Computed sequence changes in a 94-residue minibinder against the bacterial dehydratase FabZ

Target, 3-hydroxyacyl-[acyl-carrier-protein] dehydratase FabZ: MTLEILDIMKLLPHRYPFLLVDRIEDLEPGKRAVGIKNVTINEPFFQGHYPGHPIMPGVLIIEAMAQVGGAVAAITAGDKDDQVPYFTGINKARFRRPVGPGDVLQLQLELLSSRRGLFVFSGKAYVDGNLVAEAELKAVFAPRSQD
Starting minibinder: SSLEERAEALIRLVLRSKSPNSLTVFAAALAVLFLEHNGFDDDDAYVDVDVDEDGDVDVKVYFDDDDDDDDQEELQDELSRLVSRYKDLYDRLR

The two are predicted to dock like this:
């Protein structure tokens, strides 16, 4: 199953400039998905990171993986208008290679467990088949926080 | 110090995102910044972050090599103090 950007926007609350997933491919509810992020020179996070040397902050790669996982969790749990996925834990986060303009991130998320609204994912990010970042991600659904 | 300036910039970047993941991402980013500041390559370490339902943040770093445990414990204590200090700032700016 493939989700285009408008499908993703129905599942996730994130918007410009921090919706970091352009498309989701190979989505199997309750199992896995692959998110796609095209990293361009015009990304707002390149302001100041670093002058003359644009590198995507590794934590935003983690955030992008969290957004893919959130979409898998939302599809798996069903559409809930007042609930959003909150990532409450990151385990074994590693940043293997720098990512920059012109790269296409493939964000592979696999659901490891799901019970009572607690979701645990394995996340691995690739550029051109090379692992650039990885982590295990934990999420819960909770009401949207506005404060 | 360069670490303090970078931590404050990181808080402002993360808070602008308005992501429901912002606190967890902030904690992970602080840990990564801390490792860089102390001269560690990202191949030799990994980061764990847990945020409880009260918003309390626990951040740990682990090294693949089972080197001197006293050095790792001292670094962990320093990281914990850094997280506590900048969590307070994060909460005031949120």

FabZ catalyses a dehydration step in bacterial fatty acid synthesis. The site combines a greasy patch (target Phe18, Phe45, Val59, Leu60), target Glu63 close by, and a strand running from target Phe87 to Phe95 that carries the basic residues Lys92 and Arg94. The starting binder lays helices 1 and 2 on the patch and pairs its strand 1 with the target strand through backbone hydrogen bonds. Binder Asp50 and Asp64 form salt bridges with target Lys138 and Arg94. All structures and binding effects described here are computed, not measured; plausible as they are, they remain predictions. Each mutant is compared with the template, the best design so far.

The mutant p.Asn21Asp/p.Val25Ala changes a loop residue and a helix 2 residue of the binder. It is predicted to bind more weakly, and the template stays as it was. In the template, Asn21 hydrogen-bonds to target Glu63 and to the backbone of target Phe87, while Val25 packs against target Val59 and Glu63. The mutant's modelled placement is too uncertain for its contacts to be read. One possible reason is charge: Asp21 would bring an acid towards acidic Glu63.

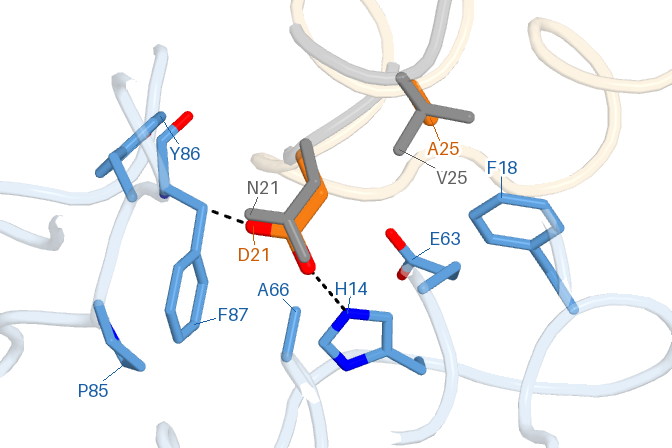
Close-up of p.Asn21Asp/p.Val25Ala near target His14, Glu63 and Phe87, with the old side chains gray, the new ones orange and the target's residues blue. Only one of the repeated predictions is pictured each time, with dashes for its possible hydrogen bonds; the text follows the consensus of the predictions, so the two can differ.

The mutant p.Val25Leu/p.Asp48Asn alters helix 2 and strand 1. It is a better predicted binder and becomes the template. Leu25 keeps the contacts of Val25 with target Val59 and Glu63 and adds target Ile62, which suits a larger greasy side chain. Asn48 still packs on target Asn91 and hydrogen-bonds to the backbone of target Lys92, as Asp48 does. The contacts therefore point to Leu25, but the two substitutions are not separated.

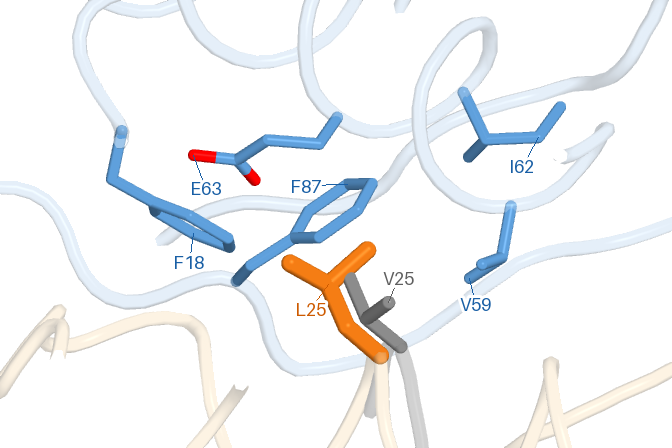
Close-up of p.Val25Leu beside target Val59, Ile62 and Glu63.

In p.Arg6Lys/p.Leu25Gly, the substitutions fall in helix 1 and helix 2. This mutant is predicted to diminish binding, so the template is kept. Lys6 still packs on target Tyr50 but loses the hydrogen bond that Arg6 makes to it. Gly25 has only marginal contact with target Val59, Ile62 and Ile90, probably because it has no side chain to fill the space left by leucine. A new backbone hydrogen bond from binder Ala45 to target Arg94 does not offset the change.

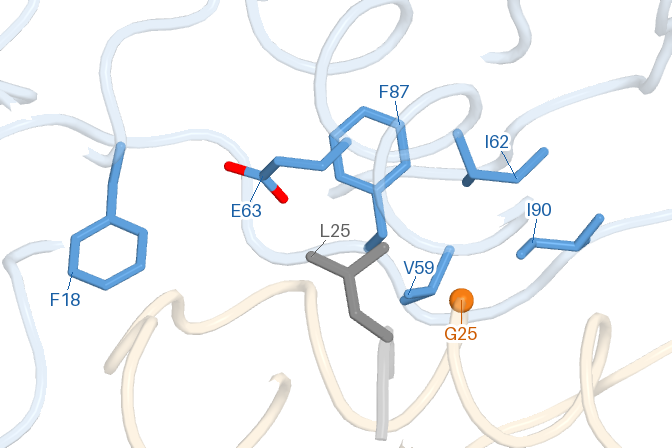
Close-up of p.Leu25Gly beside target Val59, Ile62 and Ile90.

The mutant p.Glu36Leu/p.Tyr46Ala touches helix 2 and strand 1. It is a poorer predicted binder than the template, which stands. Glu36 lies at the edge of target Tyr50, and Leu36 has no steady contact. Tyr46 packs on target Lys92 and Arg94; Ala46 still reaches both, but presumably covers less of them, being much smaller. Binder Arg6 also stops packing on Tyr50.

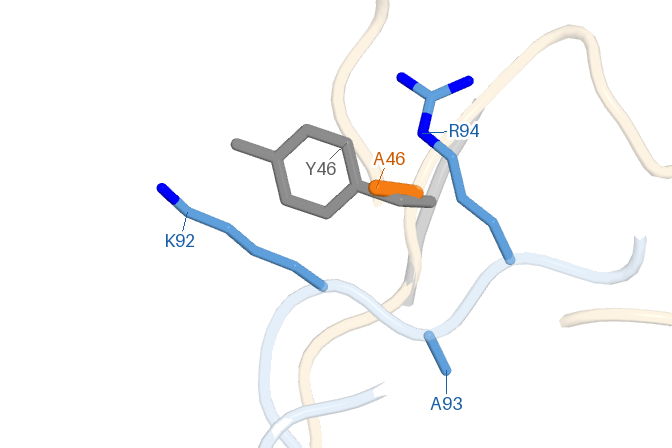
Close-up of p.Tyr46Ala beside target Lys92, Ala93 and Arg94.

Next, p.Ala9Tyr/p.Val47Ile places new side chains in helix 1 and strand 1. The mutant is predicted to bind more tightly and is carried forward as the template. Ala9 has no steady contact with the target, whereas Tyr9 packs on target Gly48 and hydrogen-bonds to its backbone. A large, polar aromatic plausibly suits this spot because it can do both. Ile47 keeps the backbone pairing of Val47 with target Lys92 and Ala93, so its own share is unclear.

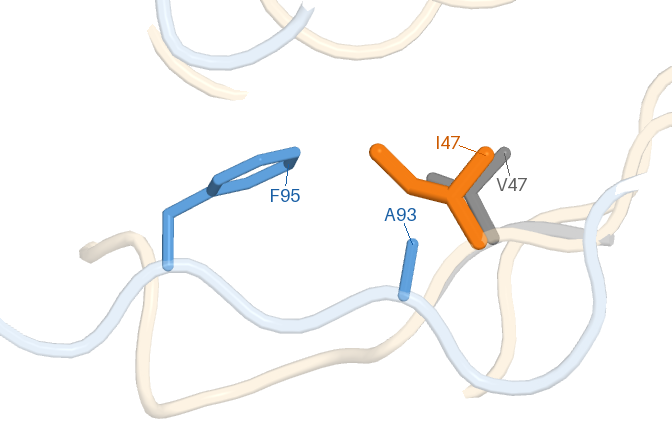
Close-up of p.Val47Ile beside target Ala93 and Phe95.

The mutant p.Val14Phe/p.Thr24Val has one substitution in helix 1 and one in helix 2. Its predicted binding is essentially unchanged, and the template is retained. Phe14 gains packing on target Val59 and Leu60, where Val14 has no steady contact. Val24 still packs on target Phe87 and Ile90 but cannot make Thr24's hydrogen bond to the backbone of Phe87, since its side chain is nonpolar. Gains and losses may simply cancel.

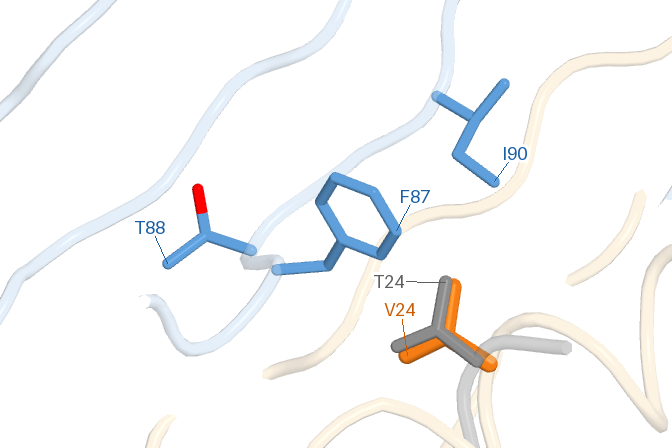
Close-up of p.Thr24Val beside target Phe87, Thr88 and Ile90.

With p.Asn21Asp/p.Tyr46Glu, the loop and strand 1 each receive an acid. The mutant is predicted to bind more weakly, leaving the template in place. Asp21 keeps its hydrogen bond to the backbone of target Phe87 and gains one to target His14, but it sits near Glu63, so like charges probably repel. Glu46 gains a salt bridge with target Arg94 and still packs on Lys92 and Arg94. That added charge pairing does not rescue the mutant.

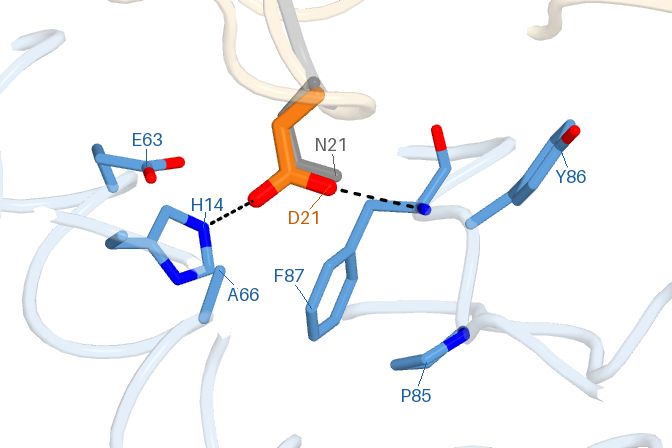
Close-up of p.Asn21Asp beside target His14, Glu63 and Phe87.

The mutant p.Asp43Thr/p.Tyr46Phe changes a loop residue and its neighbour in strand 1. It is predicted to bind about as well as the template, which does not change. Thr43 loses the salt bridge of Asp43 with target Arg96. Phe46 packs on target Lys92 and Arg94 just as Tyr46 does, which suggests that the aromatic ring matters more here than the hydroxyl.

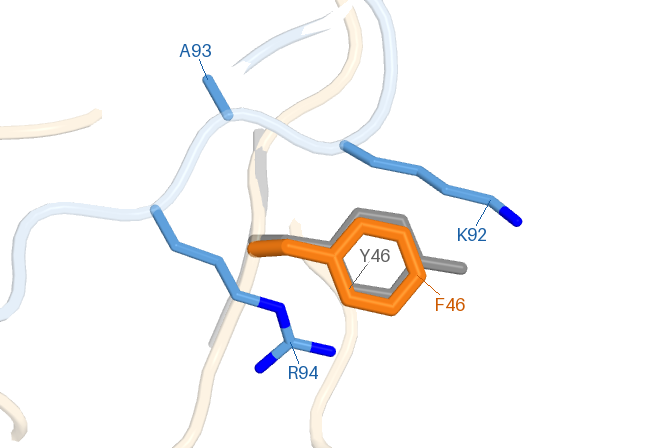
Close-up of p.Tyr46Phe beside target Lys92, Ala93 and Arg94.

In p.Leu13Ala/p.Asp42Glu, helix 1 and a loop are altered. Binding is predicted to be diminished, and the template remains. Leu13 packs on target Phe18 and Phe45; Ala13 has no steady contact, probably because it is too short to fill this greasy spot. Glu42 only grazes target Phe95, on which Asp42 packs. The hydrogen bond from binder Tyr9 to the backbone of Gly48 is lost as well.

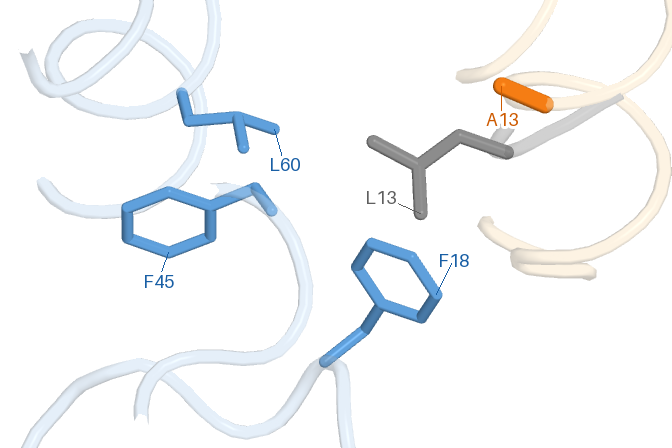
Close-up of p.Leu13Ala beside target Phe18, Phe45 and Leu60.

The mutant p.Ala28Pro/p.Glu36Gln carries two substitutions in helix 2. It is a poorer predicted binder, and the template is not replaced. Ala28 is at the margin of target Val59 and Ile90, and Pro28 keeps only a slight touch on Ile90. Gln36 meets Tyr50 as lightly as Glu36 does. These small differences hardly explain the result; proline's poor fit within helices may contribute.

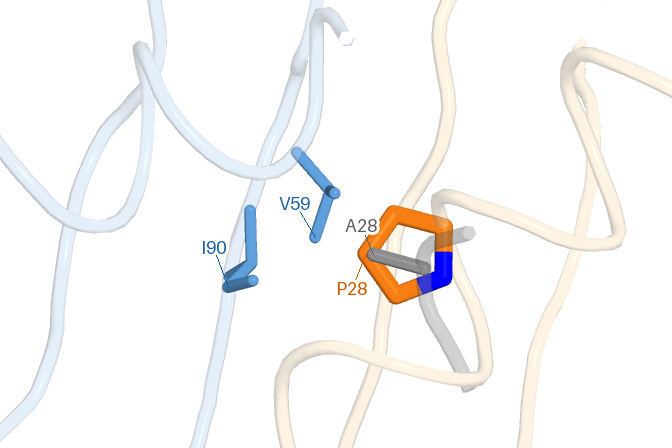
Close-up of p.Ala28Pro beside target Val59 and Ile90.

The mutant p.Leu13Lys/p.Glu36Asp returns to helix 1 and helix 2. It is predicted to bind far more weakly, so the template holds. Leu13's packing on target Phe18 and Phe45 gives way to faint contact of Lys13 with target Phe18, Pro44 and Gln47, probably because a charged side chain is poorly suited to a greasy pocket. Asp36 has no steady contact. Binder Arg6, Tyr9 and Leu25 also lose contacts.

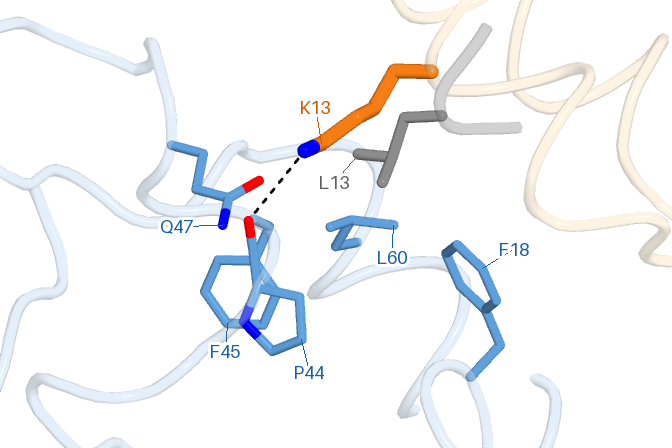
Close-up of p.Leu13Lys beside target Phe18, Pro44, Phe45 and Gln47.

Now p.Asn21His/p.Val49Ile substitutes the loop and strand 1. The mutant is predicted to boost binding and becomes the template. His21 repeats all of Asn21's contacts: the hydrogen bonds to target Glu63 and to the backbone of Phe87, and the packing on Phe87. Ile49 keeps the backbone pairing with target Ile90 and adds side-chain packing on it, as its larger greasy side chain would allow. Which substitution matters more is not resolved.

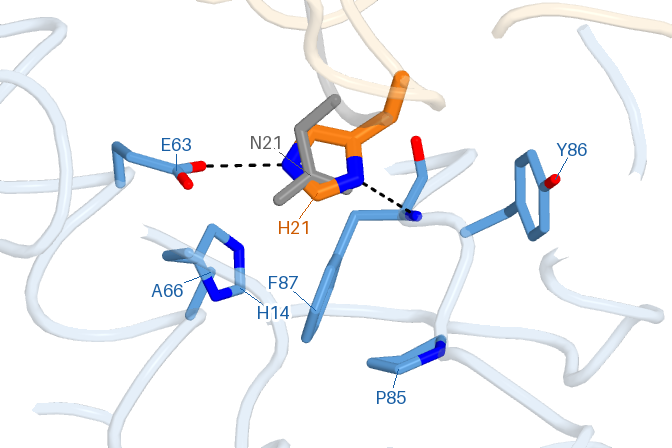
Close-up of p.Asn21His beside target His14, Glu63 and Phe87.

The mutant p.Tyr9Lys/p.Leu25Met alters helix 1 and helix 2. It is a far poorer predicted binder, and the template is unchanged. Tyr9 packs on target Gly48 and hydrogen-bonds to the backbone of Phe45 and Gly48; Lys9 has no steady contact, perhaps because it lacks the aromatic ring. Met25 keeps target Val59 and Glu63 and adds Ile62, so the contacts point towards position 9. Nearby, binder Leu10 and Leu13 lose packing too.

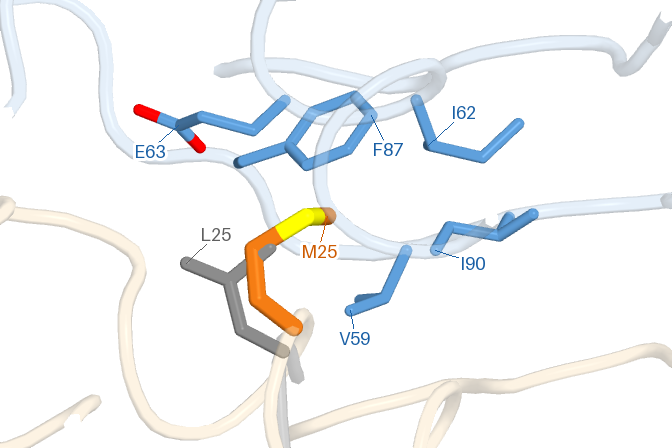
Close-up of p.Leu25Met beside target Val59, Ile62 and Glu63.

The mutant p.Val32Ile/p.Asp50Glu makes substitutions in helix 2 and strand 1. It is predicted to bind more tightly and takes over as the template. Ile32 keeps Val32's packing on target Phe95 and extends it to Gly58 and Val59, consistent with its greater size. Glu50 preserves the salt bridge of Asp50 with target Lys138, so the contacts show no separate gain there.

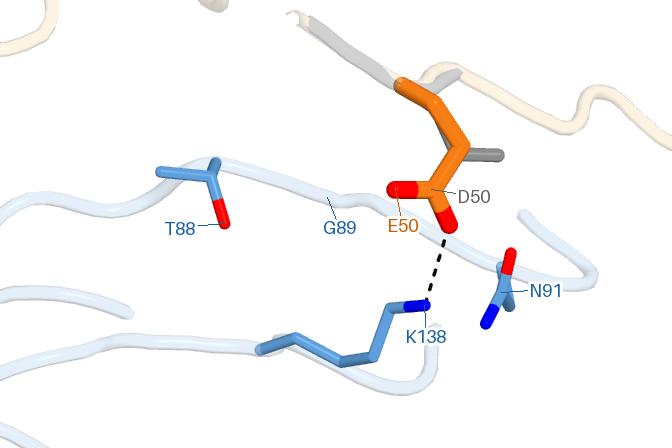
Close-up of p.Asp50Glu beside target Thr88, Asn91 and Lys138.

The mutant p.Tyr9Arg/p.His21Asn affects helix 1 and the loop. Its predicted binding is far weaker, and the template stays. Arg9 still packs on target Gly48 but loses Tyr9's hydrogen bonds to the backbone of Phe45 and Gly48; a flexible charged chain seems a poor substitute for the aromatic. Asn21 makes the same listed contacts as His21, so they do not reveal any cost at that position.

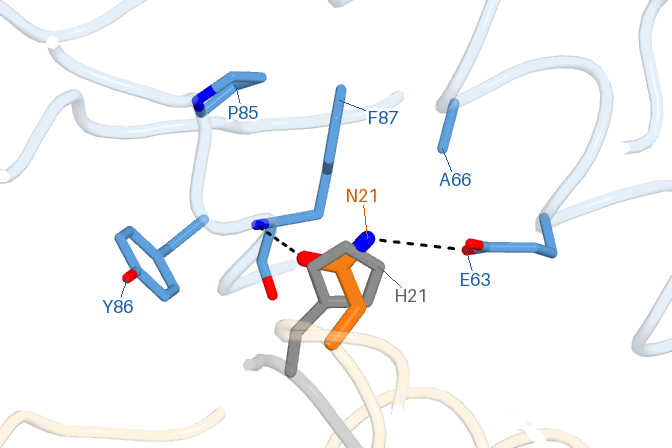
Close-up of p.His21Asn beside target Glu63, Tyr86 and Phe87.

The best design overall is therefore the p.Val32Ile/p.Asp50Glu mutant, which also carries Tyr9, His21, Leu25, Ile47, Asn48 and Ile49. It is predicted to bind far more tightly than the starting design, with a confidently modelled interface.

Final minibinder: SSLEERAEYLIRLVLRSKSPHSLTLFAAALAILFLEHNGFDDDDAYINIEVDEDGDVDVKVYFDDDDDDDDQEELQDELSRLVSRYKDLYDRLR

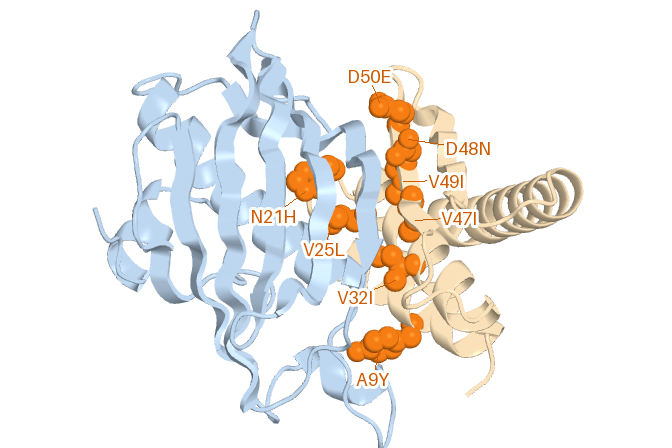
The whole final complex, with the target pale blue, the binder pale orange and the side chains that differ from the start shown as orange spheres.

Taken together, the predictions favor a binder that matches each part of this target with a different chemistry. On the greasy patch, position 13 calls for leucine, which packs on target Phe18, Phe45 and Leu60; alanine and lysine both appear in weaker mutants. Position 25 favors a greasy side chain long enough to cover Val59, and glycine and alanine are best avoided; methionine keeps the contacts but was tried only alongside the loss of Tyr9. Isoleucine at position 32 adds cover over Gly58, Val59 and Phe95. Position 9 favors tyrosine against Gly48, with lysine and arginine both in far weaker mutants.

Near target Glu63, position 21 favors a neutral residue that can hydrogen-bond, such as histidine or asparagine; aspartate appears only in weaker mutants. Along the target strand, position 46 wants an aromatic over Lys92 and Arg94: phenylalanine does as well as tyrosine, while alanine and glutamate accompany losses. Isoleucines at 47 and 49 fit the backbone pairing, and an acid at position 50 answers Lys138. Position 36 is best left as glutamate, though its replacements were never tested alone. Because every mutant pairs two substitutions, these lessons are inferences rather than isolated effects.